Mutating a minibinder against a DUF3263 domain-containing protein

The surface that this binder covers on its target, a DUF3263 domain-containing protein, is mostly helical, with aromatic and aliphatic side chains lying among arginines and glutamates. The binder has 86 residues and meets this surface mainly through its second and fourth helices. All structures and outcomes here are a model's predictions, and none was measured in an experiment.

Target sequence: MPLTDRERAILDFEGEWRRHVGAKEEAIREDLGISPARYYQLLGRLIDTAEAQAYDPMLVKRLRRMRDRGRGEAADERKRVIAGTTPGSK

Starting binder: SEREIRRRIRRLIRRLREILRQPNLDENEEAQRRFFRYKSELIRILEENPEYIDRTLEELYRIPPSDGAFYFALLLSIEHLREALQ

Co-folded model of the target and the binder:
């Protein structure tokens, strides 16, 4: 299914936001007409869709990486390097 | 003082973690409002004390990630703050 107008607006807003983070929540209310809670609920679901990835693959990749960072997913990608340098590389 | 700042940050992280553990957070508007209130307070403290940003992110990375939008909102906000201050 194609992205809705709201879904596109959310991705565009997230990708273009460069101002102070404290102002973002007010701009979400004013520009998108939804609460910050709703915004992040929609955004979180949206970045898991194939349609969002096709629309802005760099944004979606960056947002997924930020979401998964605490689980060591970014560290797992960097661990490729350690195969040749650690005691466990016997 | 530095001790007071660290204590305030630690308290806010604890309160945010407790809210993130609620099983019905997506349907609990009062808890959602408290979450964004604590998040805003944390951002304000980190703006005034940016040397604590990296430590705060390390603490947040230890919270088990879920498919919850609010953990995502918290991480995005602090990462955005760090980038804006560079």
């Amino acid at each position: 299914m194609p992205l809705t107008d709201r879904e596109r607006a959310i991705l565009d807003f997230e990708g273009e936001w460069r101002r102070h983070v404290g102002a973002k929540e007010e701009a979400i209310r004013e520009d998108l007409g939804i609460s910050p809670a709703r915004y992040y609920q929609l955004l979180g679901r949206l970045i898991d869709t194939a349609e969002a990835q096709a629309y802005d693959p760099m944004l979606v990749k960056r947002l997924r990486r930020m979401r998964d960072r605490g689980r060591g997913e970014a560290a797992d990608e960097r661990k490729r390097v350690i195969a040749g340098t650690t005691p466990g590389s016997k | 003082s530095e001790r007071e700042i660290r204590r305030r940050i630690r308290r806010l992280i604890r309160r945010l973690r407790e809210i993130l553990r609620q099983p019905n957070l997506d349907e609990n508007e009062e808890a959602q409002r408290r979450f964004f209130r604590y998040k805003s307070e944390l951002i304000r403290i980190l703006e005034e004390n940016p040397e604590y940003i990296d430590r705060t992110l390390e603490e947040l990375y230890r919270i088990p990630p879920s498919d919850g939008a609010f953990y995502f909102a918290l991480l995005l906000s602090i990462e955005h703050l760090r980038e804006a201050l560079q």

Each mutant is made from the best design so far, the incumbent, and compared with it. Mutated residues always belong to the binder, and the partners they touch belong to the target.

What happens on changing phenylalanine 36 to isoleucine, proline 65 to threonine, phenylalanine 70 to asparagine and glutamate 83 to phenylalanine? Phe36, in helix 2, rests on the target's Glu25, Pro36, Ala37 and Tyr40. Pro65 touches Arg71, Phe70 covers Ala37 and Gln41, and Glu83 grazes Met66.

Prediction: This mutant is far less likely to bind, and the model cannot place it reliably. Losing aromatic packing may contribute, but no single mutation can be blamed.

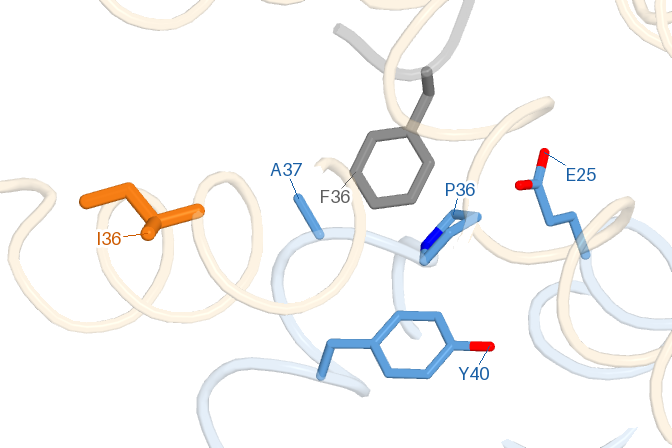
Phenylalanine 36 to isoleucine on the earlier pose, with the old side chain gray, the new one orange and target Glu25, Pro36, Ala37 and Tyr40 blue. The close-ups each come from a single predicted structure, whose polar contacts are dashed; the text follows the consensus of the predictions, so the two can differ.

What about tyrosine 61 to serine, alanine 69 to aspartate, alanine 73 to serine and leucine 76 to valine? Tyr61, in helix 3, touches target Gly70. Along helix 4, Ala69 meets Tyr40 and Gln41, Ala73 meets Tyr40, and Leu76 lies against Leu63 and Met66.

Prediction: Binding is much less likely, by the model. The binder docks differently, with Asp69 near the like-charged Glu14, Ser73 hydrogen-bonded to the Met66 backbone and Val76 against Gly44 and Arg67. Together the mutations probably spoil the original nonpolar fit.

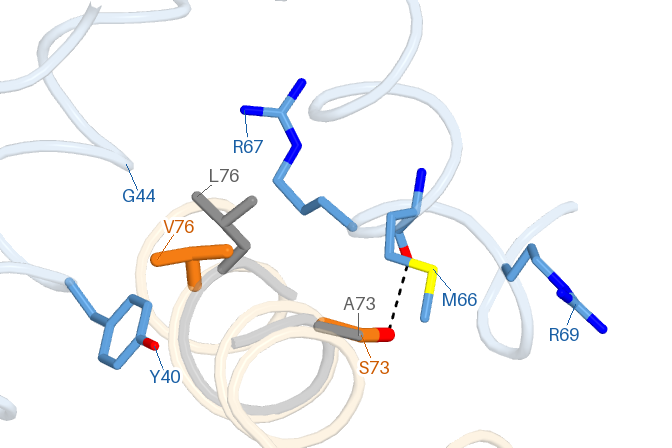
Leucine 76 to valine and alanine 73 to serine, overlaid on the mutant's pose, with target Tyr40, Gly44, Met66 and Arg67.

How does alanine 69 to phenylalanine fare alone? The alanine sits against target Tyr40 and Gln41.

Prediction: The model finds it less likely to bind. The ring keeps both partners, and binder Glu83 and Ala84 reach Trp17, but binder Phe70 loses Gln41. The extra bulk may crowd this patch.

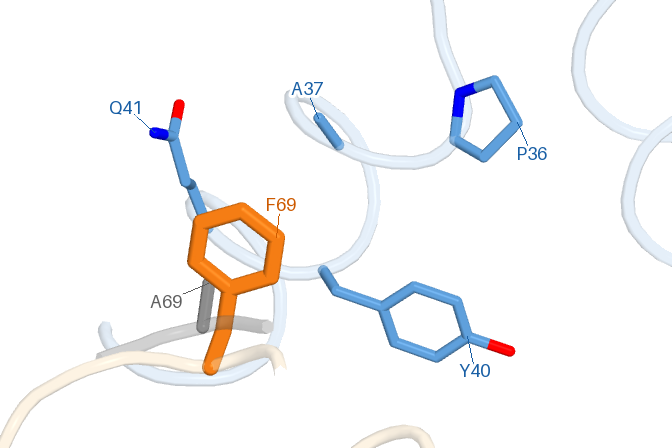
Alanine 69 to phenylalanine, with target Ala37, Tyr40 and Gln41.

What follows from phenylalanine 36 to valine, proline 65 to asparagine, alanine 69 to isoleucine and leucine 81 to proline? Phe36 and Ala69 both touch target Tyr40, the loop residue Pro65 meets Arg71, and Leu81 brushes Val21.

Prediction: The mutant is far less likely to bind, and no dependable pose emerges. Proline could disrupt helix 4, and valine offers less surface than phenylalanine, though these effects cannot be separated.

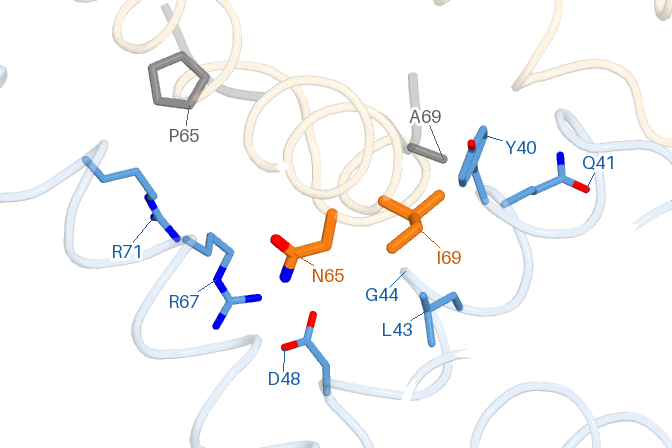
Alanine 69 to isoleucine and proline 65 to asparagine, with target Tyr40, Gln41 and Arg71.

What does histidine 80 to asparagine do? His80, in helix 4, contacts target Trp17, Arg18 and Val21 and hydrogen-bonds to the Arg19 backbone.

Prediction: By the model, this mutant is more likely to bind, and it becomes the incumbent. Asn80 keeps Trp17 and hydrogen-bonds to target Arg62, while binder Glu83 gains Trp17 and binder Phe70 loses Gln41. A compact amide, able to accept a hydrogen bond from arginine, may fit here better than the ring.

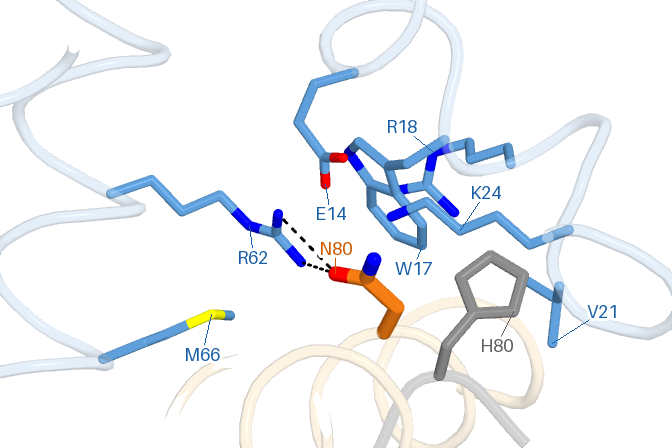
Histidine 80 to asparagine, with target Trp17, Arg18, Val21 and Arg62.

And leucine 76 to arginine? The leucine lies on the target's nonpolar Leu63 and Met66.

Prediction: Binding becomes far less likely. Arg76 keeps both contacts and forms a salt bridge with Glu14, but it approaches the target's positive Lys24 and Arg62, and binder Asn80 loses its hydrogen bond to the latter. In this setting, repulsion probably outweighs the new bridge.

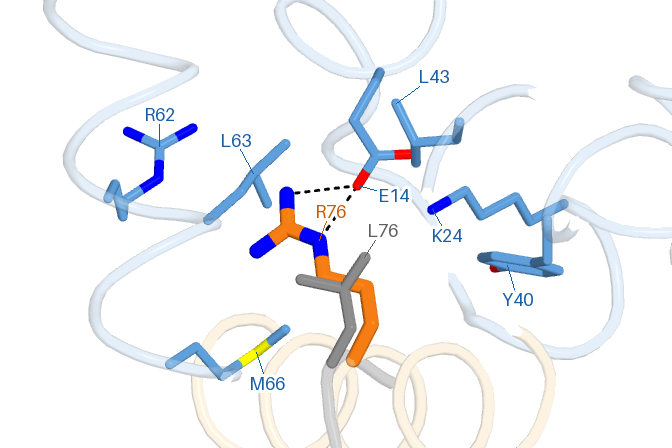
Leucine 76 to arginine, with target Glu14, Lys24, Arg62, Leu63 and Met66.

What comes of tyrosine 71 to phenylalanine, which removes the hydroxyl from a helix 4 ring touching target Gly70?

Prediction: The model rates it about as likely to bind, so the incumbent stays. Phe71 only skims Gly70, and binder Phe70 regains Gln41. The hydroxyl seems to matter little.

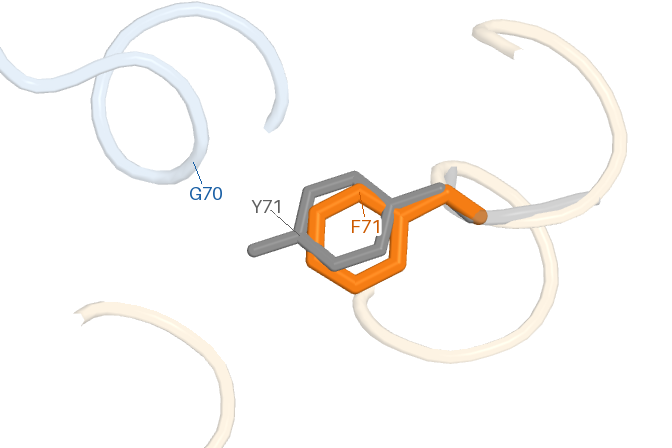
Tyrosine 71 to phenylalanine, with target Gly70.

How do phenylalanine 36 to leucine, alanine 73 to glutamine, leucine 75 to phenylalanine and leucine 76 to phenylalanine act together? Phe36 and Ala73 share target Tyr40, Leu75 grazes Met66 and Gly70, and Leu76 covers Leu63 and Met66.

Prediction: They leave the design much less likely to bind, with no trustworthy placement. Larger side chains along helix 4 may prevent a close approach.

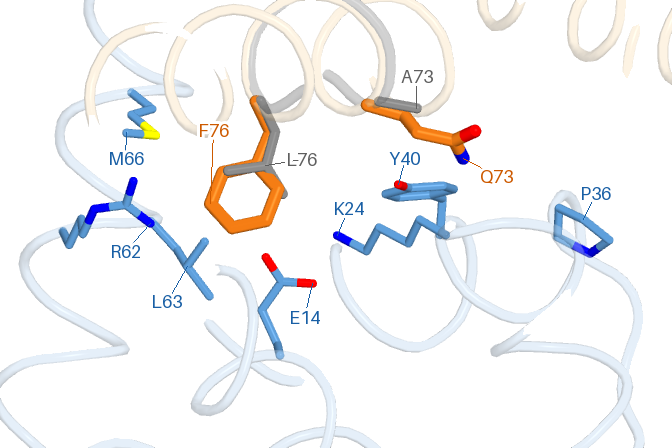
Leucine 76 to phenylalanine and alanine 73 to glutamine on the earlier pose, with target Tyr40, Leu63 and Met66.

What if the only mutation is alanine 73 to glutamate, replacing the methyl group against target Tyr40?

Prediction: This design is far less likely to bind. The binder shifts, bringing Glu73 onto Met66 and Gly70. Binder Asp26 loses its hydrogen bond to Gln41, and Phe36 leaves Glu25 and Ala37. A long, charged side chain apparently cannot fit where the methyl sits.

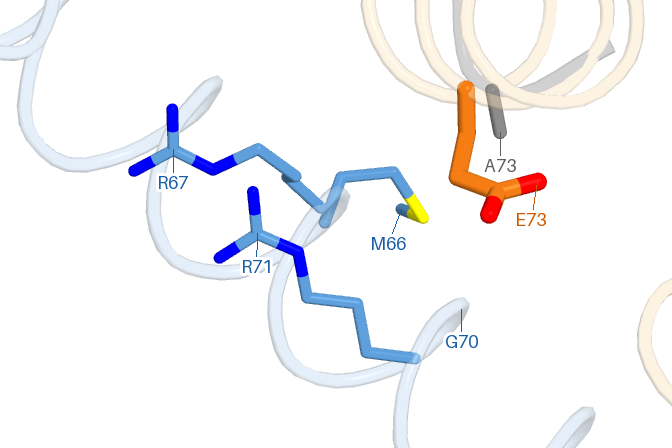
Alanine 73 to glutamate, overlaid on the mutant's pose, with target Met66, Arg67 and Gly70.

What about alanine 73 to glycine, which takes that methyl away from target Tyr40?

Prediction: Again the model makes binding far less likely. Gly73 hardly reaches Tyr40, binder Phe36 loses that ring, and Pro65 loses Arg71. Glycine may also loosen the helix. Taken with the glutamate result, this suggests a space sized for alanine.

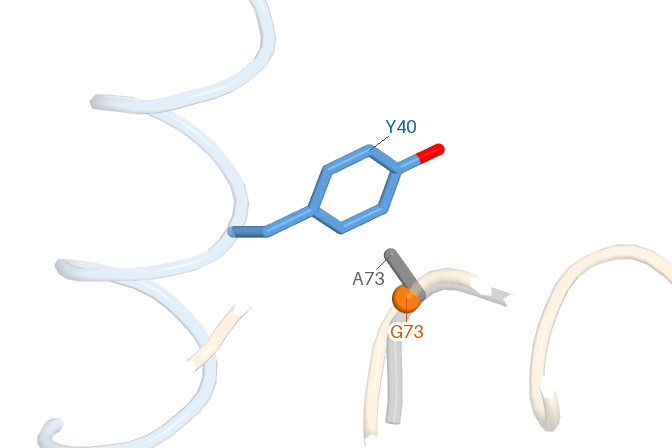
Alanine 73 to glycine, with target Tyr40.

What results from lysine 39 to asparagine, alanine 73 to tyrosine, asparagine 80 to valine and alanine 84 to glutamate? Lys39 forms a salt bridge with target Glu25, Ala73 meets Tyr40, Asn80 engages Trp17 and Arg62, and Ala84 brushes Trp17, Arg18 and Val21.

Prediction: The mutant is much less likely to bind, and its position is uncertain. Crowding at 73 and the removal of polar partners are both plausible causes.

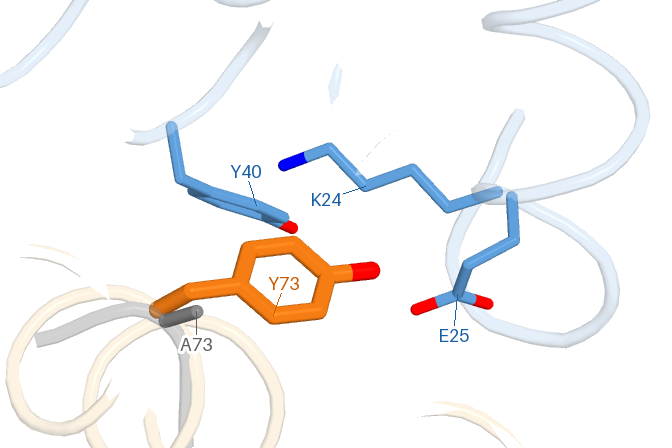
Alanine 73 to tyrosine on the earlier pose, with target Lys24, Glu25 and Tyr40.

How does the binder respond to glutamine 32 to isoleucine, phenylalanine 36 to tryptophan, glutamate 83 to phenylalanine and alanine 84 to leucine? Gln32 touches target Ala37, within the patch under Phe36. Glu83 meets Trp17 and pairs with Arg62, and Ala84 lightly touches Trp17, Arg18 and Val21.

Prediction: It is far less likely to bind, by the model. Trp36 keeps the patch and Leu84 settles on Trp17 and Arg18, but Ile32 has no lasting contact and Phe83 meets Arg62 without a salt bridge. Binder Asp26, Pro65 and Phe72 also lose contacts, which the new packing seemingly fails to repay.

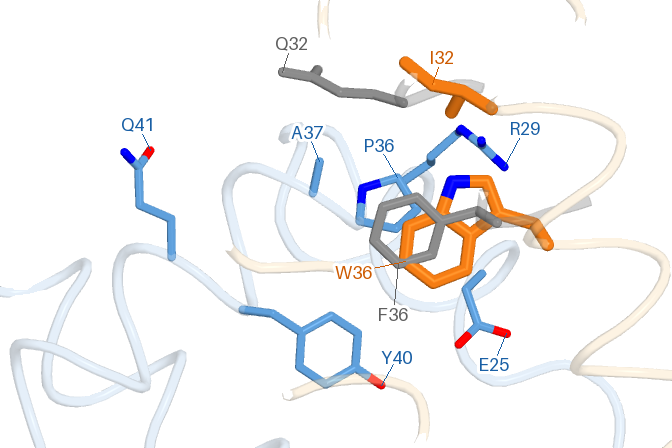
Phenylalanine 36 to tryptophan and glutamine 32 to isoleucine, with target Glu25, Pro36, Ala37 and Tyr40.

What is the effect of glutamate 79 to aspartate? Glu79, in helix 4, lies against target Met66 and forms a salt bridge with Arg69.

Prediction: Binding is less likely. Asp79 keeps Met66 and pairs with target Arg62 instead. Since one bridge replaces another, the contacts do not clearly explain the decline.

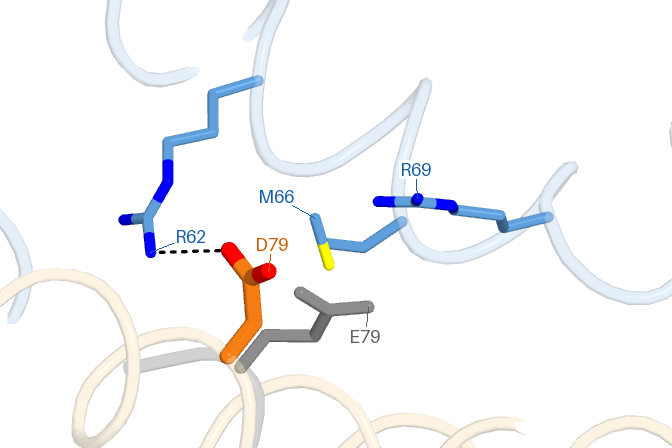
Glutamate 79 to aspartate, with target Arg62, Met66 and Arg69.

What happens with glycine 68 to glutamate, phenylalanine 70 to leucine, tyrosine 71 to lysine and leucine 76 to arginine, all in helix 4? Gly68 has no regular partner, Phe70 touches target Ala37, Tyr71 touches target Gly70, and Leu76 covers Leu63 and Met66.

Prediction: The model finds this mutant more likely to bind, and all four mutations join Asn80 in the new incumbent. Glu68 forms a salt bridge with Arg71, Leu70 keeps Ala37, and Lys71 hydrogen-bonds to the Gly70 backbone. Arg76 retains leucine's partners and engages both the side chain and backbone of Glu14. The pose shifts, bringing binder Tyr61 onto Met66 and Glu73, and Pro64 onto Glu77, while some contacts go, including the bond from binder Asp26 to Gln41. Arg76 remains near target Lys24 but is now clear of Arg62, which may explain why it is tolerated here and not alone. The gain belongs to the combination.

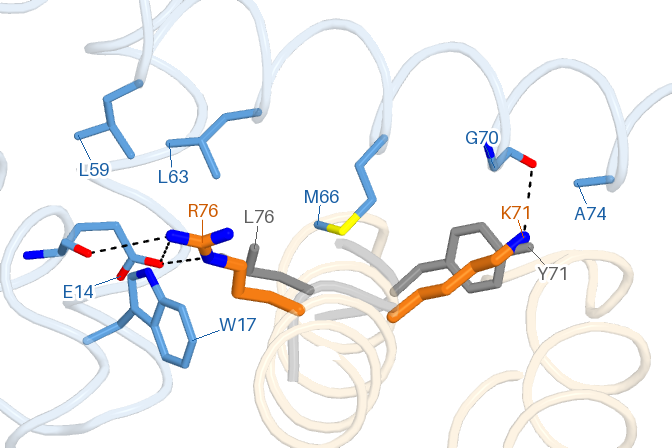
Leucine 76 to arginine and tyrosine 71 to lysine, with target Glu14, Leu63, Met66 and Gly70.

What about tyrosine 61 to glutamine, arginine 62 to glutamate, lysine 71 to tyrosine and glutamate 83 to arginine? Tyr61 now spans target Met66, Arg69, Gly70 and Glu73. The binder's Arg62 touches Glu77, Lys71 bonds to Gly70, and Glu83 meets Trp17 and pairs with the target's Arg18 and Arg62.

Prediction: This mutant is far less likely to bind and cannot be placed with confidence. Both charge reversals would set like charges together in the incumbent's pose, a plausible cause.

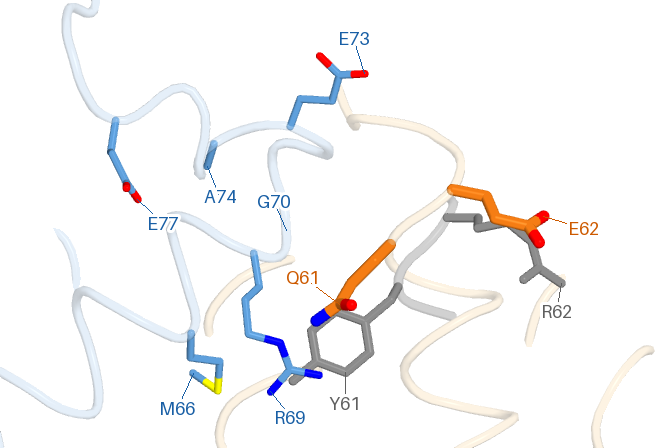
Tyrosine 61 to glutamine and arginine 62 to glutamate, with target Met66, Arg69, Glu73 and Glu77.

What does phenylalanine 36 to glutamine do? The ring still covers target Glu25, Pro36, Ala37 and Tyr40.

Prediction: By the model, binding is much less likely. Gln36 holds no stable contact, and the binder takes a different pose. This suggests that the ring anchors helix 2 in a way a flexible amide cannot.

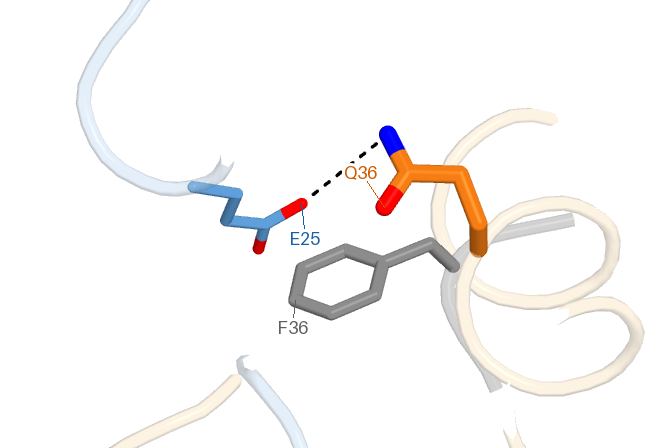
Phenylalanine 36 to glutamine, overlaid on the mutant's pose, with target Glu25.

The best design overall carries histidine 80 to asparagine, glycine 68 to glutamate, phenylalanine 70 to leucine, tyrosine 71 to lysine and leucine 76 to arginine. The model rates it far more likely to bind than the starting binder and is confident of its interface.

Final binder: SEREIRRRIRRLIRRLREILRQPNLDENEEAQRRFFRYKSELIRILEENPEYIDRTLEELYRIPPSDEALKFALLRSIENLREALQ

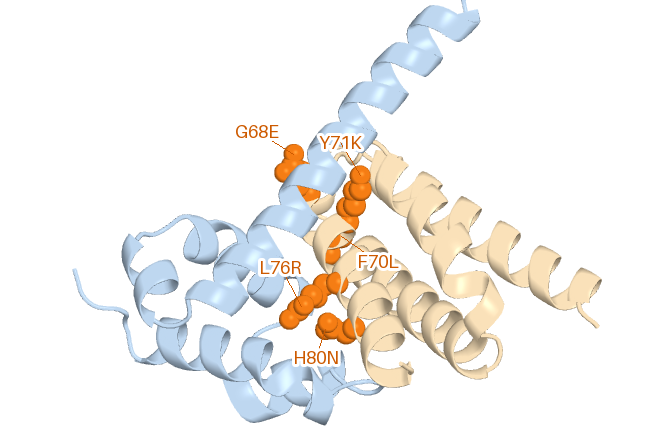
The final complex, with the target pale blue, the binder pale orange and side chains that differ from the start as orange spheres.

What does this target want from a binder? Around target Tyr40, the predictions favor phenylalanine at binder position 36 and alanines at 69 and 73. Binder Tyr61 and Phe72 supply aromatic packing around target Met66, though neither is tested alone. Among polar residues, the predictions favor asparagine over histidine at 80 and glutamate over aspartate at 79, and the best design sets Glu68, Glu83 and Lys39 against opposite charges. Position 76 needs to cover target Leu63 and Met66, with arginine favored only alongside its companion mutations. The predictions argue against a polar side chain at 36, bulk at 69, glycine or glutamate at 73, and positive charge close to the target's Arg62.